The target is an M48 family peptidase from Leptospira: MLKQDTFNYPGLDIPYELKQIRGKNVSITVYPNNRVVVRHPKRVSKTFLGNFMEERKAWVWDQYKNNKANNPQKTNFQTGEILPIFGQNRKIKWFEDKDSKLIDTEIIFSNKGFRSQKGKENKAKSFLKQILLEQITPIVDKTAAKLSTKKYSVKVRTMKSLWGSCSPDNDLTFNLGLVHCPDFVIKYVVIHEVSHTKEHNHSNKFWEIVNKLDPEYTKAEKWIKTNGPKMLCYLN

The starting binder is a nanobody, numbered sequentially along its chain: QLQLVESGGGLVQAGGSMRLSCAASGSLSSYRAGWHRQAPGKQRELVAAIGYTIIIYDDSVKGRFTISRDNTKNTVYLQMNSLKVEDTAVYYCARGSLLKGSSPYWGQGTQVTVSS

This is the structural model for those sequences.
Amino acid sequence: MLKQDTFNYPGLDIPYELKQIRGKNVSITVYPNNRVVVRHPKRVSKTFLGNFMEERKAWVWDQYKNNKANNPQKTNFQTGEILPIFGQNRKIKWFEDKDSKLIDTEIIFSNKGFRSQKGKENKAKSFLKQILLEQITPIVDKTAAKLSTKKYSVKVRTMKSLWGSCSPDNDLTFNLGLVHCPDFVIKYVVIHEVSHTKEHNHSNKFWEIVNKLDPEYTKAEKWIKTNGPKMLCYLN
Amino acid sequence: QLQLVESGGGLVQAGGSMRLSCAASGSLSSYRAGWHRQAPGKQRELVAAIGYTIIIYDDSVKGRFTISRDNTKNTVYLQMNSLKVEDTAVYYCARGSLLKGSSPYWGQGTQVTVSS
């Protein structure tokens, strides 16, 4: 039986992740989505770490409780909730025996074959992942063709702070949170990451490529600065 | 298995118009769709694609061609205006797959010939 690392309180246990880092300090971060991460050096005593965490347990509680009260954007995937998809507010609906679909003002999830709330949410996220992939693939393919990038891969996953990434091997990854964004933002993020197949840093040459492919990209950057943090909170 | 059947190809004079249709045996509503073409001796190239709401055109056809779809008829269309001789090709319909890493489904193709 796998034990989950938790801060234990009367009537509530708060799960946390341990993360080994190269730095010298121990830290606890409570993110707006209530993810709790304890970062520690490779060489730290169990006693020191335990004392550090115990001293800050009350602070963790306060941050966690405040976040729950102040994160109205996280969806519970319930019928009637509003979830933006491709920049338009959609009402969540569930079908028992039909496939998931996105229709004008509704996002309809299938619960066929699932009994638990977690299983249903995972299936819903899988559908959101797939419709985002369908939306972005034409942009990736055209942009890669214009840049003469011949070998690349595309995937979608949940990311905590990045909208996308490009590995040295041209493995393109896009944040599932992008599914909430309007088309011009999606287009920009895709062009940005595909442009990294030619320029791996944010040099002047990189921005010349982005500007040529998407001359209005600063509009998308401004939108992301204003609305991006909110979009990252809907799914965690 | 999903089948895609193209129709509407044929012979047309330069400057003319033509509309291609692609009927799917299954749903298009949650998938990307598109048109590709292959001229004799050349590689198959993207002509136009429609994601969920995003539309992409190859630069050589932008302003002349229009992609659209009717999800109630499971059909995707390519309206081709101001046709040029270099538009002569076999045109293939494609639809995306929901399976991770899977290739699109392809139709059998329809010939478009533009005469001078």
């Amino acid at each position: 039986m796998l034990k989950q690392d938790t801060f234990n309180y009367p009537g509530l246990d708060i799960p946390y992740e341990l993360k080994q880092i190269r730095g010298k300090n121990v830290s606890i971060t409570v993110y707006p989505n209530n993810r709790v991460v304890v970062r520690h050096p490779k060489r730290v005593s169990k006693t020191f770490l335990g004392n550090f965490m115990e001293e800050r347990k009350a602070w963790v509680w306060d941050q966690y409780k405040n976040n729950k009260a102040n994160n109205p954007q996280k969806t519970n995937f319930q019928t009637g909730e509003i979830l933006p998809i491709f920049g338009q507010n959609r009402k969540i609906k569930w079908f028992e025996d039909k496939d998931s679909k996105l229709i004008d003002t509704e996002i309809i999830f299938s619960n066929k074959g699932f009994r638990s709330q977690k299983g249903k949410e995972n299936k819903a996220k899988s559908f959101l992942k797939q419709i985002l992939l369908e939306q972005i693939t034409p942009i990736v393919d055209k942009t890669a063709a214009k840049l003469s990038t011949k070998k690349y891969s595309v995937k979608v996953r949940t990311m905590k702070s990045l909208w996308g990434s490009c590995s040295p091997d041209n493995d393109l990854t896009f944040n599932l949170g992008l599914v909430h964004c309007p088309d011009f933002v999606i287009k920009y993020v895709v062009i940005h990451e595909v442009s990294h197949t030619k320029e791996h840093n944010h040099s002047n040459k990189f921005w010349e490529i982005v500007n040529k492919l998407d001359p209005e990209y600063t509009k998308a950057e401004k939108w992301i600065k204003t609305n991006g943090p909110k979009m990252l909170c809907y799914l965690n | 298995q999903l089948q895609l059947v193209e129709s509407g190809g044929g012979l047309v004079q330069a400057g003319g118009s033509m509309r291609l249709s692609c009927a799917a045996s299954g749903s298009l509503s949650s998938y990307r769709a598109g048109w590709h073409r292959q001229a004799p001796g050349k590689q198959r190239e993207l002509v136009a694609a429609i994601g969920y709401t995003i539309i992409i055109y190859d630069d050589s056809v932008k302003g002349r061609f229009t992609i659209s779809r009717d999800n109630t008829k499971n059909t995707v269309y390519l309206q081709m205006n101001s046709l040029k001789v270099e538009d002569t090709a076999v045109y293939y319909c494609a639809r995306g797959s929901l399976l991770k890493g899977s290739s699109p489904y392809w139709g059998q193709g329809t010939q478009v010939t533009v005469s001078s």

Every structure and outcome here is a computed prediction about the interface, not a measurement.

## Trial 1: Arg32→Tyr

Q: In the binder's CDR1, Arg32 forms a salt bridge with target Glu134 and rests against Thr137 and Pro138. Which direction does binding move with Arg32→Tyr?

A: Sharply upward, by prediction, and this design becomes the incumbent, the one to beat. Tyr32 gives up target Glu134, keeps Thr137 and Pro138, and hydrogen-bonds to Asp141, while binder Ser30 gains bonds to target Gln130 and Glu134. A ring with a polar tip seems to suit this helical surface.

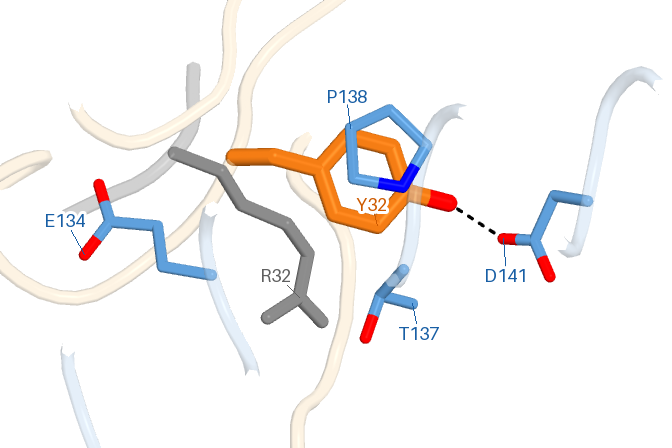
Arg32→Tyr, with the old side chain gray, the new one orange, and target Glu134, Thr137, Pro138 and Asp141 blue. Only one of the repeated predictions is pictured each time, with dashes for its possible hydrogen bonds; the text counts only contacts that most of the models share.

## Trial 2: Tyr32→His

Q: Binder Tyr32 now touches target Thr137, Pro138 and Asp141. Does Tyr32→His compromise recognition?

A: Yes, predicted recognition suffers. His32 keeps target Thr137 and Pro138 but bonds to Glu134 instead of Asp141, perhaps because its ring has less reach.

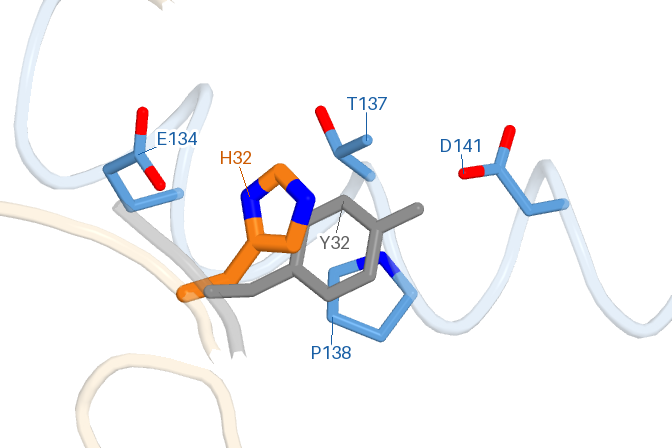
Tyr32→His beside target Glu134, Thr137, Pro138 and Asp141.

## Trial 3: Ser30→Val

Q: Ser30 in CDR1 hydrogen-bonds to target Gln130 and, through its backbone, to Glu134. Does Ser30→Val give the target a stronger partner than the incumbent?

A: No, a much weaker one is predicted. Val30 only grazes those residues, suggesting that a branched, nonpolar group cannot replace the hydroxyl.

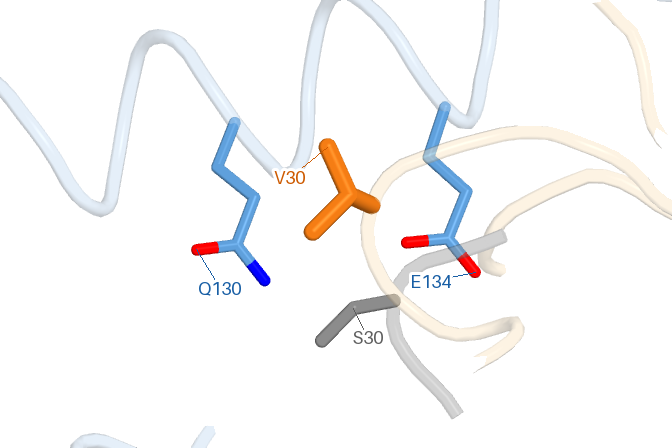
Ser30→Val beside target Gln130 and Glu134.

## Trial 4: Ile56→Trp

Q: Ile56 in CDR2 lies against target Pro138, Ile139 and Lys142. Is binding better after Ile56→Trp, or not?

A: It is predicted to be worse. Trp56 loses target Ile139, the binder shifts, and its Ser30 loses its hydrogen bonds. The indole may be too bulky here.

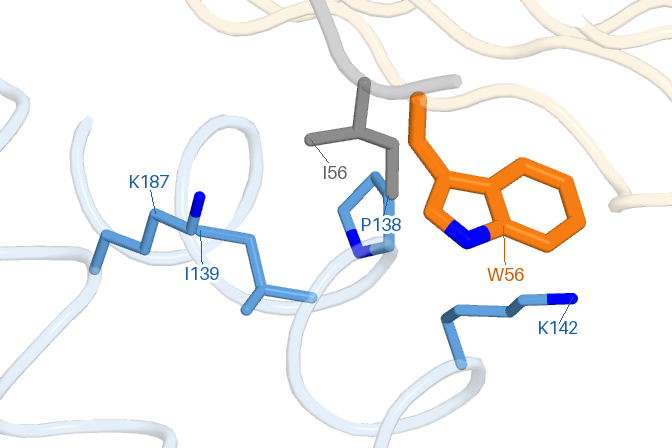
Ile56→Trp beside target Pro138, Ile139, Lys142 and Lys187.

## Trial 5: Tyr32→Phe

Q: Binder Tyr32 lies across target Thr137 and Pro138 and bonds to Asp141. Which way does Tyr32→Phe move binding?

A: Steeply downward in the model. The binder shifts, leaving Phe32 against target Glu134 and Pro138, with no bond to Asp141. Only the hydroxyl is removed, so it probably helps seat the ring.

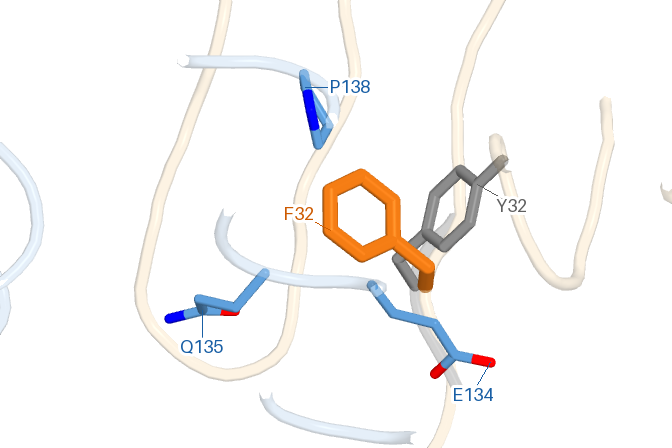
Tyr32→Phe near target Glu134, Gln135 and Pro138, with the old binder laid onto the new pose.

## Trial 6: Tyr52→Asn

Q: Tyr52 in CDR2 nestles among target Phe86, Leu102, Ile131 and Glu134, and hydrogen-bonds to the Leu102 backbone. Does Tyr52→Asn compromise recognition?

A: Yes, predicted recognition is badly compromised. The binder docks differently, with Asn52 making only a backbone bond to target Glu134. A small amide presumably cannot cover the hydrophobic patch.

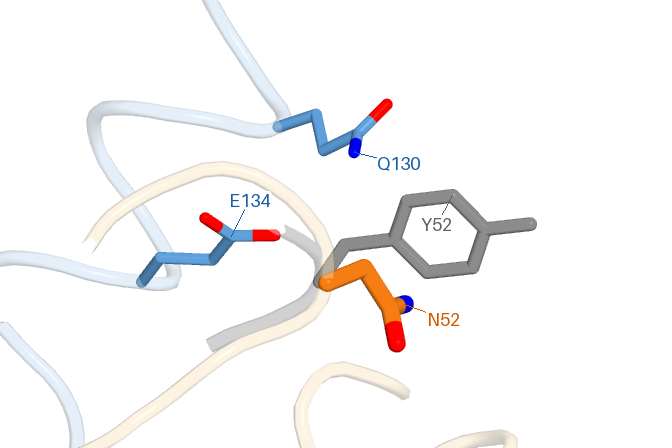
Tyr52→Asn near target Gln130 and Glu134, with the old binder laid onto the new pose.

## Trial 7: Ile56→Tyr

Q: Binder Ile56 contacts target Pro138, Ile139 and Lys142. Does Ile56→Tyr make a stronger partner?

A: No, the modelled partner is far weaker. Like tryptophan, Tyr56 misses target Ile139, and binder Ser30 again loses its bonds. Aromatic rings appear to fit this spot poorly.

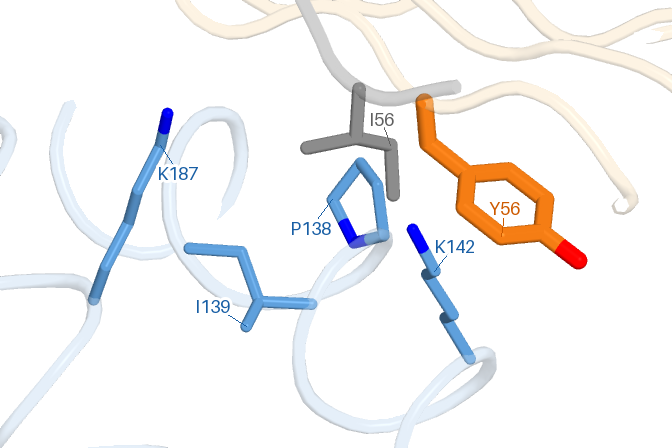
Ile56→Tyr beside target Pro138, Ile139, Lys142 and Lys187.

## Trial 8: Tyr52→His

Q: Binder Tyr52 covers target Phe86, Leu102 and Ile131. Is binding better after Tyr52→His, or not?

A: It is computed to be much worse. His52 still touches that patch, but bonds to target Glu134 rather than the Leu102 backbone, and binder Arg69 loses its salt bridge to Glu134. Touching the patch is apparently not enough without tyrosine's reach.

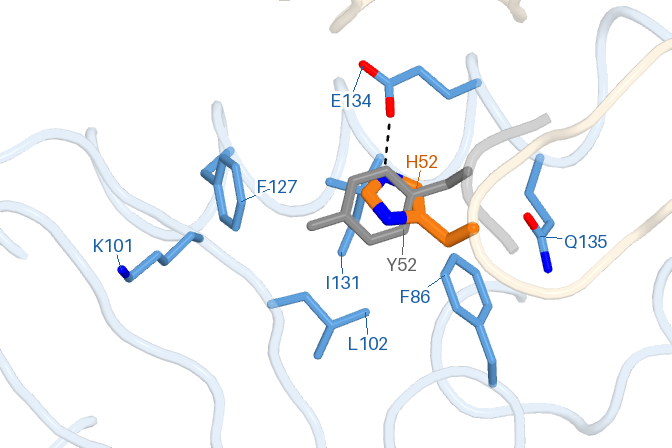
Tyr52→His among target residues including Phe86, Leu102, Ile131 and Glu134.

## Trial 9: Ile54→Gly

Q: Ile54 in CDR2 sits among target Gln135, Ile139, Asp183 and Lys187, its backbone bonded to Gln135. Where does binding go with Ile54→Gly?

A: Far downward, by prediction. The binder cannot be placed reliably, so its new contacts are unknown. Glycine plausibly removes packing and loosens the loop.

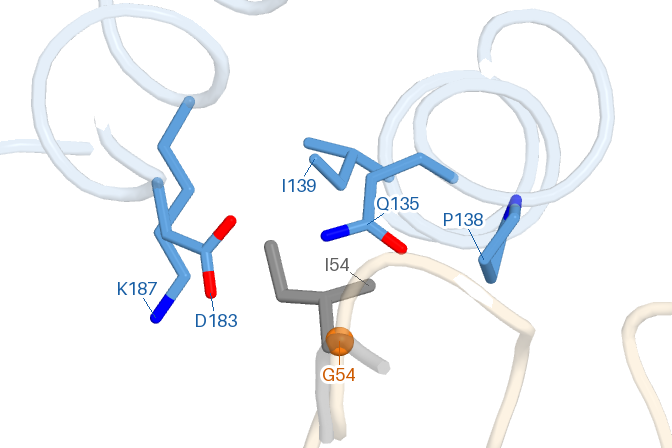
Ile54→Gly laid onto the earlier design's pose, near target Gln135, Ile139, Asp183 and Lys187.

## Trial 10: Tyr52→Phe

Q: From its hydrophobic patch, binder Tyr52 bonds to the backbone of target Leu102. Does Tyr52→Phe compromise recognition?

A: Yes, severely in the prediction. Phe52 retains only its packing against target Phe86 and Leu102. Asparagine and histidine also lack the Leu102 bond, which points to the hydroxyl as an anchor.

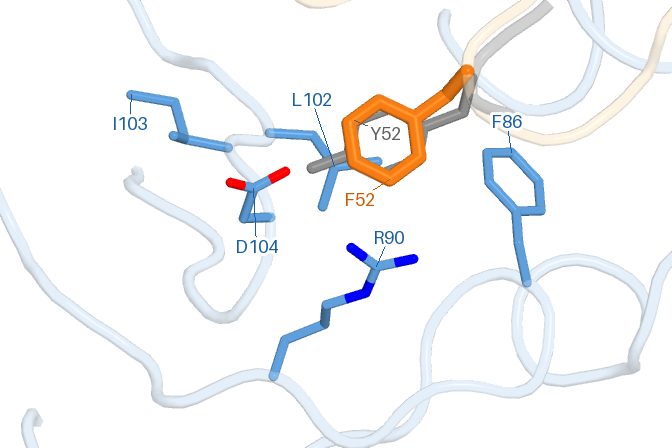
Tyr52→Phe near target Phe86, Arg90 and Leu102, with the old binder laid onto the new pose.

## Trial 11: Ile54→Glu

Q: Binder Ile54 touches target Gln135, Ile139, Asp183 and Lys187. Does Ile54→Glu offer the target a stronger partner?

A: No, a far weaker one is expected, and no dependable arrangement emerges. Repulsion from target Asp183 may contribute, but lost hydrophobic packing would explain both this result and glycine's.

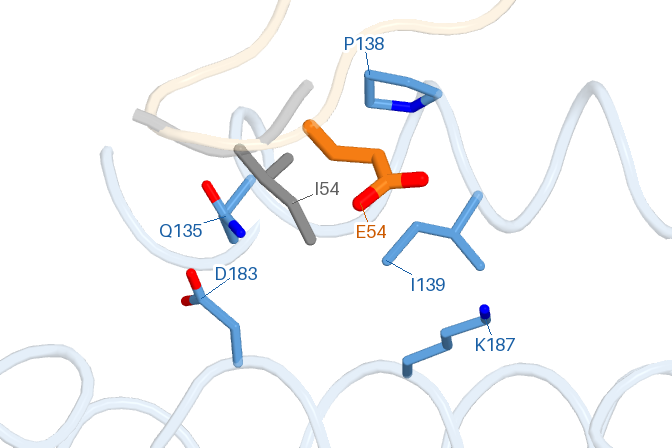
Ile54→Glu with target Gln135, Pro138, Ile139, Asp183 and Lys187.

## Trial 12: Ser30→Ile

Q: Binder Ser30 bonds to target Gln130 and Glu134. Is binding better after Ser30→Ile, or not?

A: Predicted binding is much worse. Ile30 merely brushes target Phe127, Gln130 and Glu134. Together with valine, this suggests a need for something small and polar.

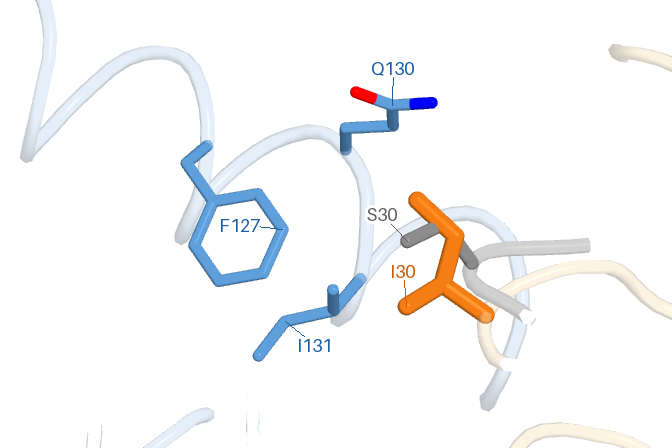
Ser30→Ile near target Phe127, Gln130 and Ile131, with the old binder laid onto the new pose.

## Trial 13: Leu28→Thr

Q: Leu28 in CDR1 has no lasting contact with the target. Which direction does binding move with Leu28→Thr?

A: Nowhere much; the prediction stays about flat, and the incumbent stands. Thr28 makes no consistent contact either. The binder shifts and its Ser30 loses its earlier bonds, but new ones may compensate, including Ser29 to target Gln130 and the Ser30 side chain to target Glu134.

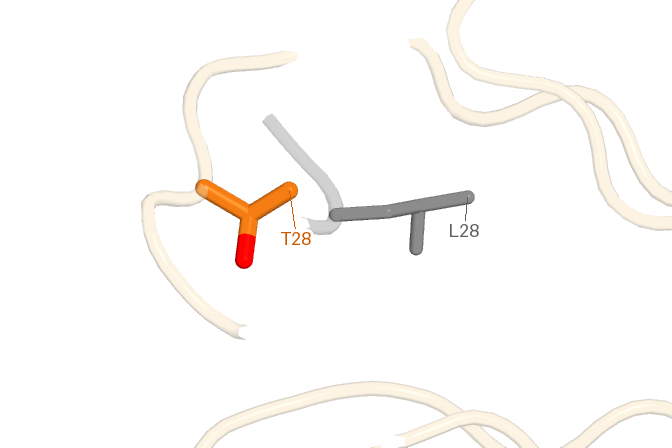
Leu28→Thr, with the old binder laid onto the new pose and no target residue close enough to draw.

## Trial 14: Ile56→Glu

Q: Binder Ile56 rests on target Pro138, Ile139 and Lys142. Does Ile56→Glu compromise recognition?

A: No, predicted recognition improves, and this substitution joins Tyr32 in a new incumbent. Glu56 keeps that packing and adds a salt bridge to target Lys142, the likely source of the gain. CDR1 rearranges its bonds much as in the previous trial. Binder Tyr32 also loses its bond to target Asp141, so that bond may not be tyrosine's whole advantage.

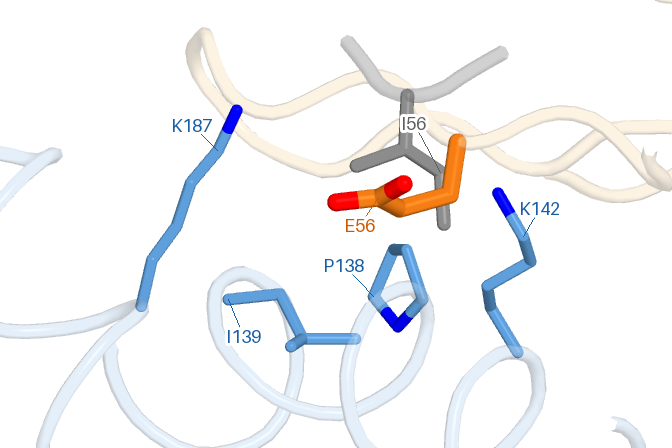
Ile56→Glu beside target Pro138, Ile139, Lys142 and Lys187.

## Trial 15: Tyr57→Gln

Q: Tyr57 in CDR2 bonds through its backbone to target Lys142. Does Tyr57→Gln make a stronger partner than the new incumbent?

A: No, a much weaker one is predicted, with no trustworthy placement of the binder. The contacts do not explain this, since glutamine could make the same backbone bond.

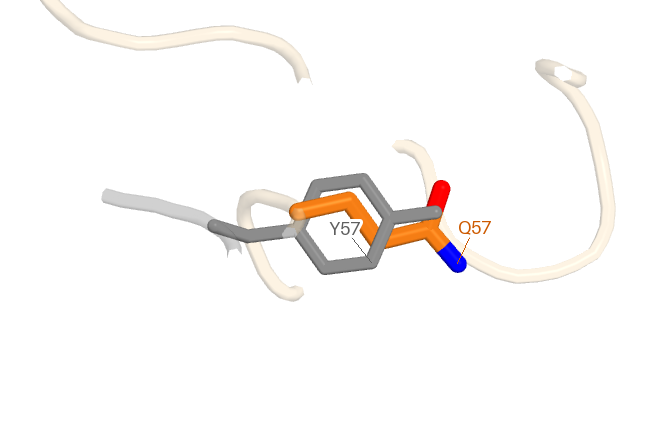
Tyr57→Gln, with no target residue close enough to draw.

## What this target wants

The best design carries Arg32→Tyr/Ile56→Glu and is predicted to bind far better than the start: QLQLVESGGGLVQAGGSMRLSCAASGSLSSYYAGWHRQAPGKQRELVAAIGYTIIEYDDSVKGRFTISRDNTKNTVYLQMNSLKVEDTAVYYCARGSLLKGSSPYWGQGTQVTVSS

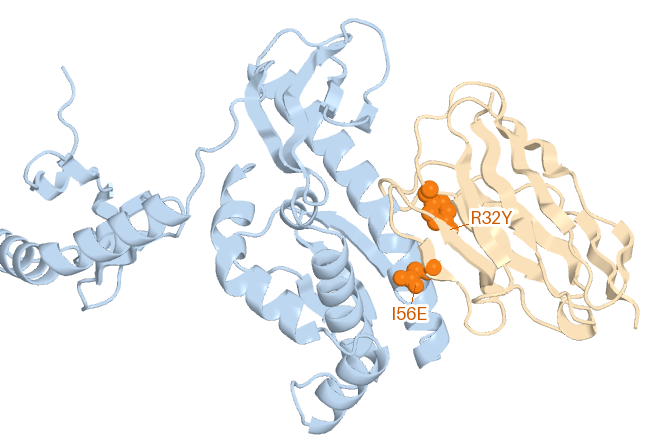
The final complex, with the target pale blue, the binder pale orange and the Arg32→Tyr/Ile56→Glu side chains as orange spheres.

The predictions favor a binder whose CDR1 and CDR2 grip the helical stretch from target Gln130 to Lys142. In CDR1, they favor a small hydrogen-bonding serine at 30, and tyrosine at 32 over target Thr137 and Pro138. In CDR2, they favor tyrosine at 52 against target Phe86 and Leu102, hydrophobic isoleucine at 54 against target Ile139, and glutamate at 56, which both packs and pairs with target Lys142. Binder Tyr57 is worth keeping, for unclear reasons, while position 28 tolerates threonine.

On the binder, the predictions argue against branched hydrophobic residues at 30; arginine, histidine or phenylalanine at 32; smaller stand-ins for tyrosine at 52; glycine or glutamate at 54; large aromatic rings at 56; and glutamine at 57.